# Interface mutations in a minibinder against the PilR response regulatory domain

The site considered here, on the response regulatory domain of Pseudomonas aeruginosa PilR, posed a problem of mixed chemistry. Hydrophobic side chains lay among charged residues and exposed backbone, so a binder had to cover nonpolar surface while compensating the polar groups from which it displaced water.

Target sequence: KALIVDDEPDIRELLEITLGRMKLDTRSARNVKEARELLAREPFDLCLTDMRLPDGSGLDLVQYIQQRHPQTPVAMITAYGSLDTAIQALKAGAFDFLTKPVDLGRLRELVATAL

Starting 69-residue minibinder: SEEERRRLAESYIRFLEEEAAENGLSEEDTRDMREILARYLKFESNLGDEEAIKRYIRRLVRLFKKYRQ

Computed backbone of the complex, before any changes:
Amino acid sequence: KALIVDDEPDIRELLEITLGRMKLDTRSARNVKEARELLAREPFDLCLTDMRLPDGSGLDLVQYIQQRHPQTPVAMITAYGSLDTAIQALKAGAFDFLTKPVDLGRLRELVATAL
Amino acid sequence: SEEERRRLAESYIRFLEEEAAENGLSEEDTRDMREILARYLKFESNLGDEEAIKRYIRRLVRLFKKYRQ
Repeated sequence: KALIVDDEPDIRELLEITLGRMKLDTRSARNVKEARELLAREPFDLCLTDMRLPDGSGLDLVQYIQQRHPQTPVAMITAYGSLDTAIQALKAGAFDFLTKPVDLGRLRELVATAL
Repeated sequence: SEEERRRLAESYIRFLEEEAAENGLSEEDTRDMREILARYLKFESNLGDEEAIKRYIRRLVRLFKKYRQ
């Protein structure tokens, strides 16, 4: 089961469809608050979060997961060319990152590592 | 086995250190990359997939090198 955190409906849909084809159940959140509520309610095998969310930073969510759910691997989705953001996410506790636009091959590789 | 996982993880750390040195990265950057790799290896269930793990290591080194440019 995977948690998807992104406020863009097209990105959420793309990830939901792609992960569904890989036989993963998904839950989606549009912001940090919703993501925290879902994490408190049920376990996840993977979390994919965007860097910029309406109510906060994806880095805050990465740190929250490392603190409260250290067994849950988390990866960041970041804007292309944002090298500083990718490094920050990895240092904060993410095991990997994806750049936009999302490469489906890289997404599949990342999911295979987490599972 | 747990011993075999530890031996493989140590070999990947050495590979990372070699790649970092070949790319002129600082000891500070290498230390950061070691922590990141250790986390990645914790979640990777198949440490025998050498090609996948070396690909990750090369991506990590490339990221740090490009950031310093």

All structures and binding outcomes were computed, and none was measured experimentally. Each mutant was made from, and compared with, the best design so far.

## 1. Mutant Y56F

Computationally, the binder carrying Y56F bound less well than the starting design. Tyr56, in binder helix 3, had rested against target Asp96 and hydrogen-bonded to the backbone of target Phe95. Phenylalanine preserved the packing but lacked the hydroxyl for that bond, which probably explained the loss.

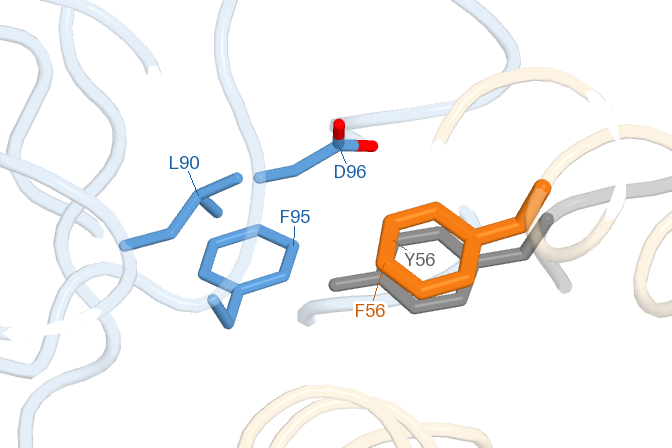
Y56F beside target Leu90, Phe95 and Asp96, with the old side chain in gray, the new one in orange and target residues in blue. Only one of the repeated predictions is pictured each time, with dashes for its possible hydrogen bonds; the text goes by what most predictions agree on, which may be fewer bonds.

## 2. Mutant A52R

With A52R, predicted association was strongly favored over the starting design. Ala52, in binder helix 3, had made no lasting contact, whereas arginine reached target Glu109 and Ala112 and hydrogen-bonded to Thr113. Binder Arg59 also gained packing against target Arg106. A long, cationic side chain appeared to suit this previously unfilled space beside an acidic residue. A52R was carried forward.

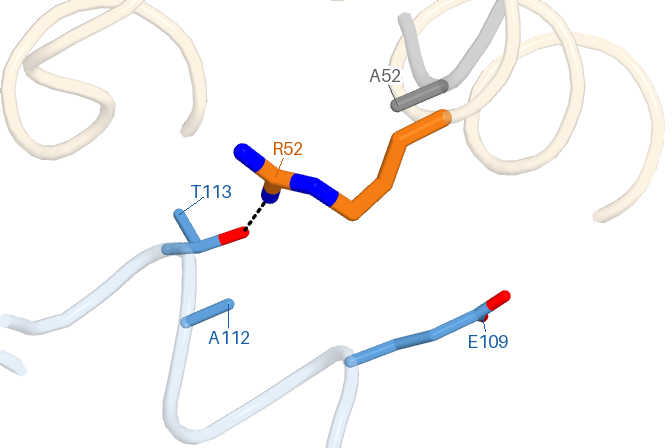
A52R with target Glu109, Ala112 and Thr113.

## 3. Mutant I36L

When I36L was tried, modelled binding dropped sharply. Both isomers touched target Leu90 from binder helix 2, but neighboring contacts changed. Binder Arg39 lost its hydrogen bond to the target Gly93 backbone, and binder Phe43 left target Gln71 and Thr72, although binder Lys66 gained contact with target Leu83. Moving the side-chain branch may have altered how the helix sat.

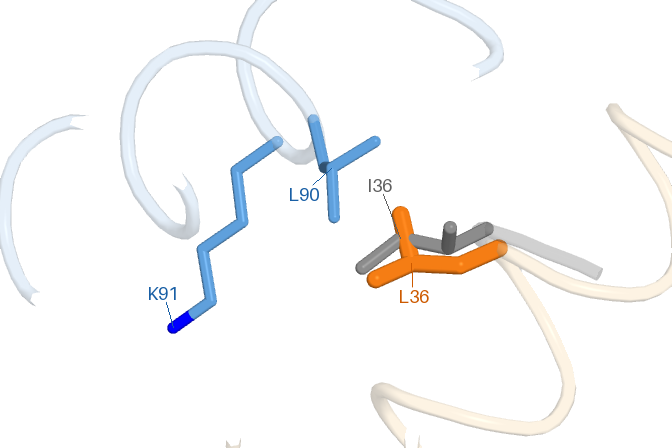
I36L beside target Leu90 and Lys91.

## 4. Mutant D32N, E44D, R59L

The mutant combining D32N, E44D and R59L was predicted to bind far more loosely than the best design so far. No reliable bound arrangement emerged. Previously, binder Asp32 (helix 2) and Arg59 (helix 3) had formed salt bridges with target Lys91 and Asp96, respectively, and binder loop residue Glu44 had hydrogen-bonded to target Thr113. Removing the charge pairs was a plausible cause, but the individual effects could not be separated.

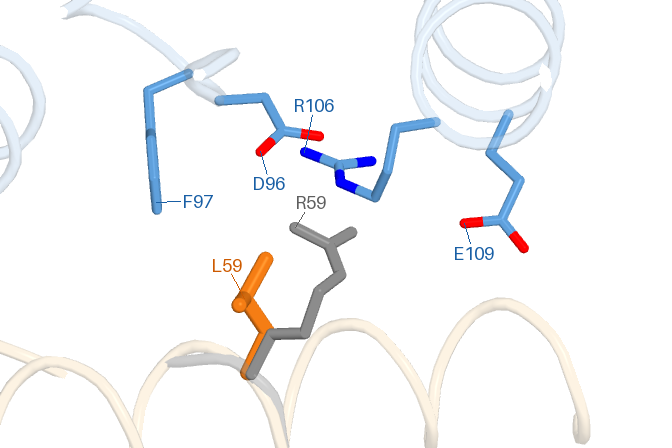
R59L laid onto the earlier design's pose, near target Asp96, Phe97, Arg106 and Glu109.

## 5. Mutant R55K

R55K gave essentially no change in predicted affinity. Lysine maintained the salt bridge that arginine had made from binder helix 3 to target Glu109, suggesting that either flexible cation could serve there. Arg55 stayed in the binder.

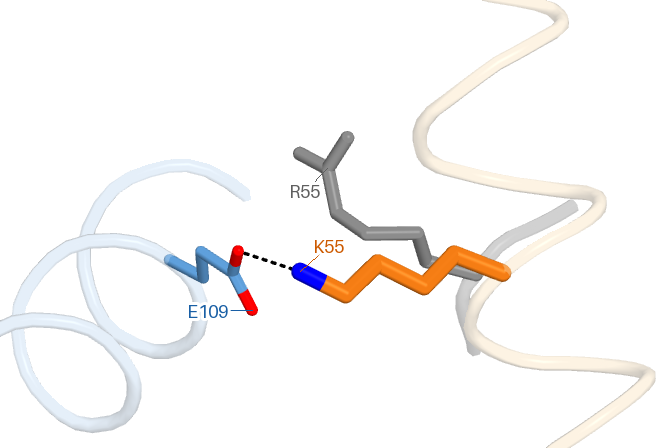
R55K and target Glu109.

## 6. Mutant R39S, S45I, Y56D

R39S, S45I and Y56D, placed together in the best design so far, shifted computed binding very unfavorably. The complex could not be modelled with confidence. Binder Arg39 had hydrogen-bonded from helix 2 to the target backbone at Leu90 and Gly93, while binder loop residue Ser45 had only grazed target Thr113 and Leu115. Serine was probably too short to replace the arginine, and aspartate at binder position 56 exchanged the tyrosine for a negative charge near target Asp96. Any of the mutations could have contributed.

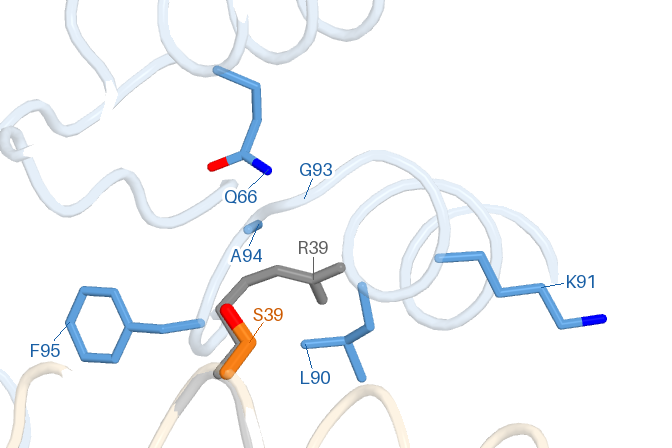
R39S laid onto the earlier design's pose, with target residues including Leu90, Gly93 and Phe95.

## 7. Mutant F43M

In the computed comparison, the F43M binder bound less well than the best design so far. From binder helix 2, Phe43 had covered target Gln71, Thr72, Pro73 and Phe95. Methionine kept the Pro73 and Phe95 contacts and reached target Thr113 but gave up the rest, and binder Arg39 lost its bond to target Gly93. A broad ring seemed to fit these target loops better than a flexible chain.

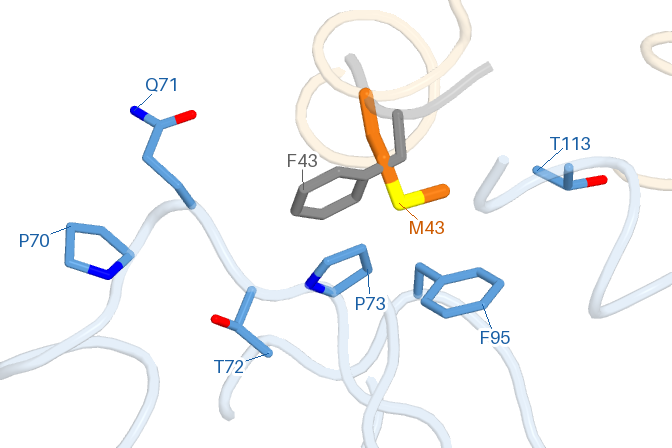
F43M among target Gln71, Thr72, Pro73, Phe95 and Thr113.

## 8. Mutant E44A

For the binder carrying E44A, predicted association was favored over the best design so far. Glu44, in the binder loop, had packed against and hydrogen-bonded to target Thr113, which alanine scarcely reached. However, neighboring binder Ser45 now bonded to the Thr113 backbone, including through its own main chain, while binder Arg59 lost its packing on target Arg106. Trimming the glutamate may have let the loop settle against the target. E44A was carried forward alongside A52R.

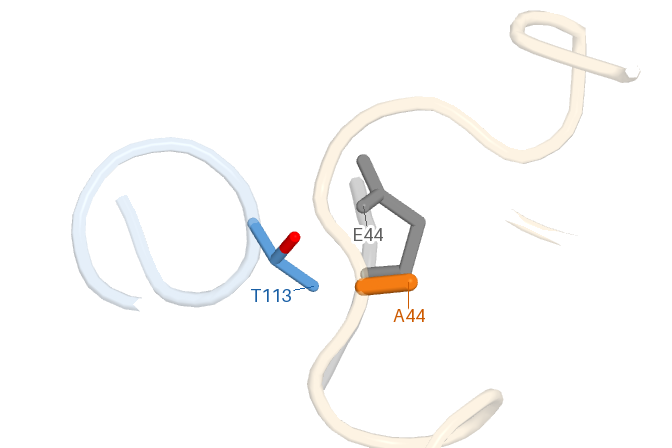
E44A next to target Thr113.

## 9. Mutant R59K

With R59K, modelled binding held about steady. Lysine, in binder helix 3, kept the salt bridge to target Asp96 and avoided arginine's close approach to the like-charged target Arg106. It also packed against target Phe97 and hydrogen-bonded to its backbone. The contacts did not explain why these changes brought no net benefit, and the binder retained Arg59.

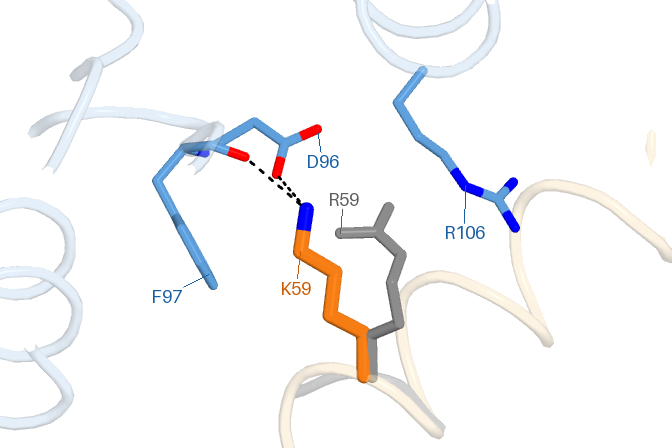
R59K with target Asp96, Phe97 and Arg106.

## 10. Mutant Y56L

The Y56L mutant was expected to bind much more loosely than the best design so far. Leucine lost the hydrogen bond to the target Phe95 backbone and hardly met target Asp96. Binder Arg39 and Phe43 both lost packing on Phe95, and Phe43 also left target Thr72. Taken with the milder loss from Y56F, this suggested that the tyrosine's ring and hydroxyl each contributed.

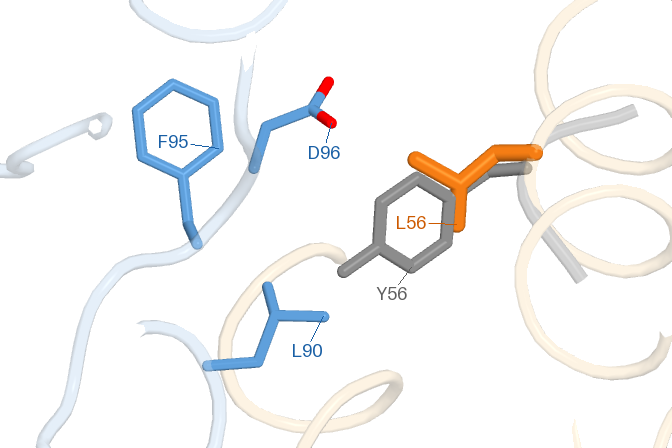
Y56L beside target Leu90, Phe95 and Asp96.

## 11. Mutant I36W, K42F, R52L

The combination of I36W, K42F and R52L brought a loss in predicted affinity. Binder Trp36 spread beyond target Leu90 onto Ile87 and Lys91, but the salt bridge between binder Asp32 and target Lys91 disappeared. Binder Phe42 found no steady partner where lysine had brushed target Pro70. Binder Leu52 still lay against target Glu109, now without a complementary charge. Poorer charge pairing may have outweighed the added packing, although no mutation was tested alone.

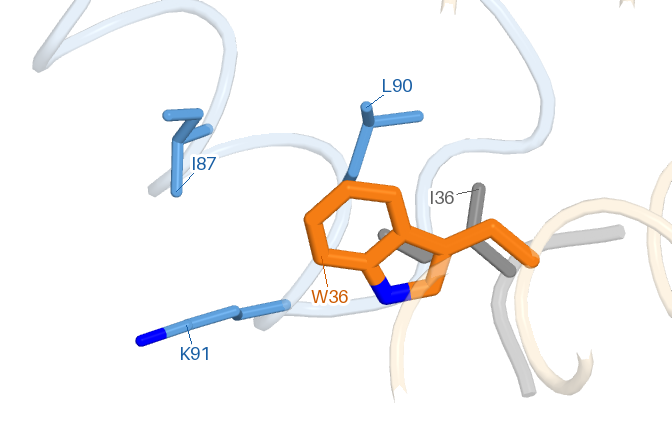
I36W with target Ile87, Leu90 and Lys91.

## 12. Mutant Y40T, R59D, L63I

Introducing Y40T, R59D and L63I greatly weakened predicted binding. No dependable pose was obtained, so only the former contacts could be examined. Tyr40, in binder helix 2, had lain against target Phe95 and hydrogen-bonded to Thr113. Leu63, in binder helix 3, had occupied the hydrophobic patch of target Leu83, Ala86, Ile87 and Phe97. Losing the ring, reshaping the aliphatic side chain and placing an acid opposite target Asp96 were all possible causes.

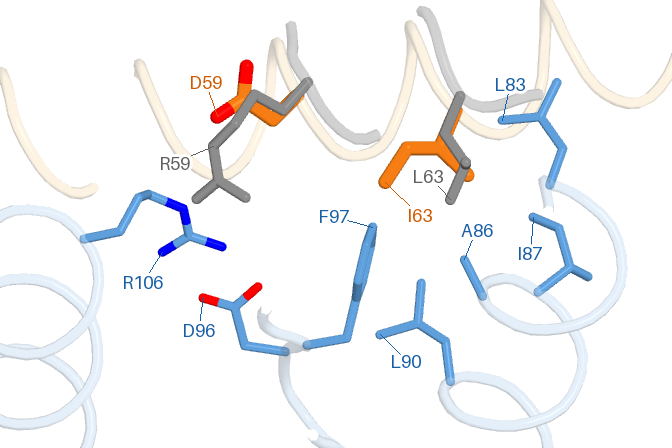
L63I and R59D with target residues including Leu83, Ile87, Asp96 and Phe97.

## 13. Mutant L60Y

Computationally, the L60Y binder bound far less well than the best design so far. Leu60, in binder helix 3, had only skimmed target Leu90, and tyrosine added merely a glancing contact with target Asp96. Meanwhile, binder Phe43, Leu63 and Tyr67 lost packing on target Phe95, Ala86 and Leu83, respectively. These scattered losses suggested that the larger ring disturbed the seating of the helices.

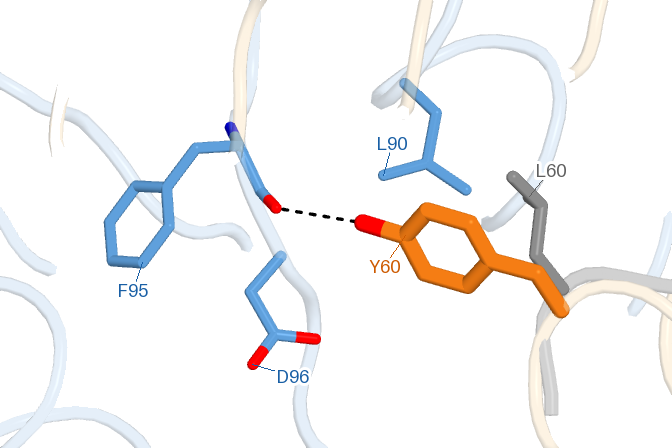
L60Y near target Leu90, Phe95 and Asp96.

## 14. Mutant F43Y, S45K, Y67A

With F43Y, S45K and Y67A, modelled association was favored over the best design so far. Binder Tyr43 kept a ring against target Thr72, Pro73 and Phe95 and added hydrogen bonds to target Gln66 and the Pro70 backbone. Binder Lys45 gave up serine's side-chain bonding but preserved the main-chain bond to target Thr113 and packed along Ala114 and Leu115.

In binder helix 3, Ala67 surrendered tyrosine's hydrogen bond to target Asp84 and most of its packing on Leu83, Asp84 and Ile87. The new contacts may have outweighed this loss, but no single mutation could be credited. All three were carried forward.

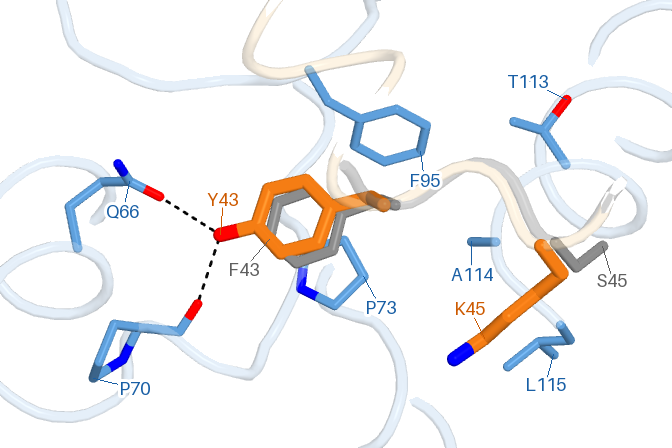
F43Y and S45K with target residues including Gln66, Pro70, Thr113, Ala114 and Leu115.

## 15. Mutant R59Y

When R59Y was tried, predicted binding fell. Tyrosine packed against target Phe97 and Arg106 but could not reproduce arginine's salt bridge to target Asp96. Because lysine had been tolerated, positive charge seemed to be the useful property here, consistent with the poor results of the combinations containing R59L and R59D.

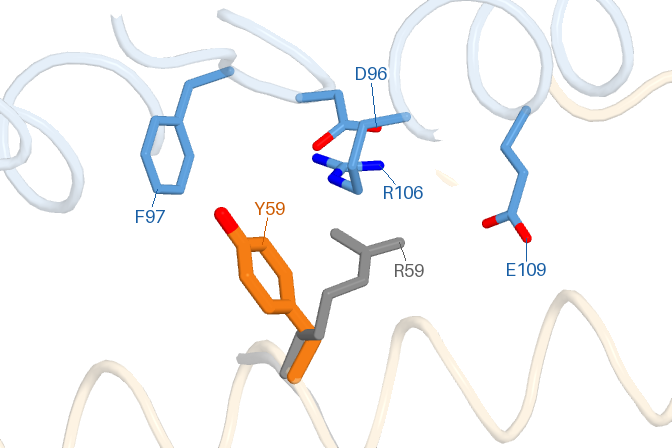
R59Y among target Asp96, Phe97, Arg106 and Glu109.

## 16. Mutant F64M

The F64M mutant was predicted to bind more loosely than the best design so far. Phe64, in binder helix 3, had rested on target Ile87, which methionine only grazed. New packing of binder Arg39 on target Phe95 and binder Lys66 on target Leu83 apparently did not make up for the ring's hydrophobic coverage.

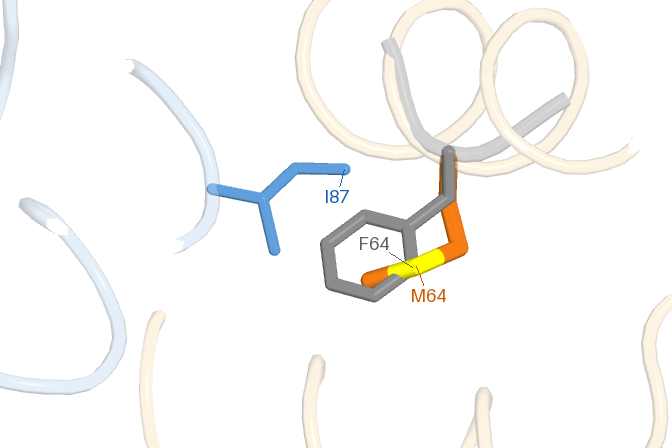
F64M and target Ile87.

## 17. Mutant Y40E, A44K, L63M

Together, Y40E, A44K and L63M produced a large loss in computed affinity. Binder Glu40 lost tyrosine's contacts with target Thr113 and scarcely reached Phe95, while binder Lys44 remained as peripheral as alanine. Binder Met63 kept target Ile87 and Phe97 but exchanged Leu83 and Ala86 for Leu90. Binder Arg39 and Tyr43 also lost bonds to the target backbone, although binder Arg68 gained a salt bridge to target Asp84. Replacing a ring with a carboxylate beside nonpolar surface was a likely contributor, but its effect was not isolated.

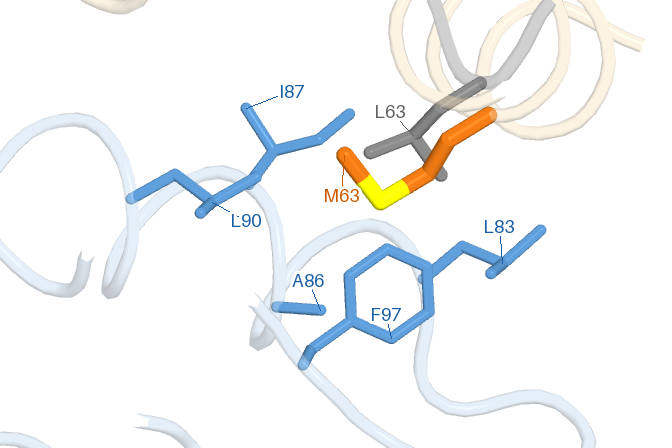
L63M with target Leu83, Ala86, Ile87, Leu90 and Phe97.

## The best design and the preferences of the site

The best design overall was mutant 14, which carried F43Y, E44A, S45K, A52R and Y67A. Its interface was modelled confidently, and its predicted binding was far better than that of the starting design.

Final sequence: SEEERRRLAESYIRFLEEEAAENGLSEEDTRDMREILARYLKYAKNLGDEERIKRYIRRLVRLFKKARQ

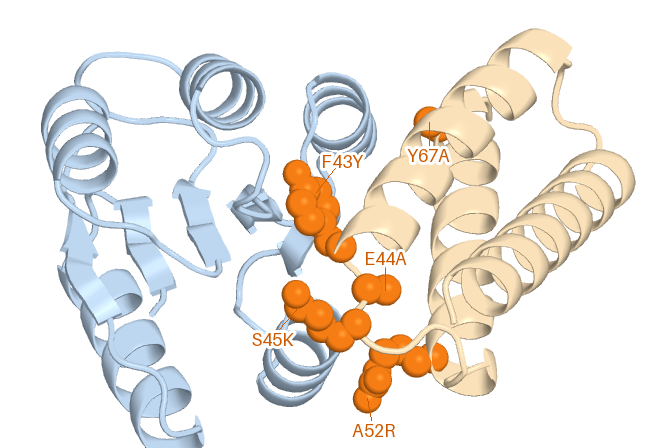
The whole final complex, with the target in pale blue, the binder in pale orange and side chains differing from the start as orange spheres.

The predictions favored aromatic side chains around target Phe95, especially binder Tyr56, with its backbone hydrogen bond, and a ring at position 43. Binder Tyr40 and Arg39 also engaged this region, although they were changed only in combinations. The hydrophobic target surface around Ile87 and Leu90 was best served by binder Ile36 and Phe64, accompanied by Leu63.

The predictions also favored arginine at binder position 52 and either arginine or lysine at positions 55 and 59, facing target Glu109 and Asp96, while binder Asp32 remained paired with target Lys91. A small residue at binder position 44 appeared to help position 45 bond to the target Thr113 backbone. The changes to avoid were removing the charge at binder position 59, replacing the rings at 43, 56 or 64 with nonaromatic chains, introducing a bulky ring at 60, and exchanging Ile36 even for leucine.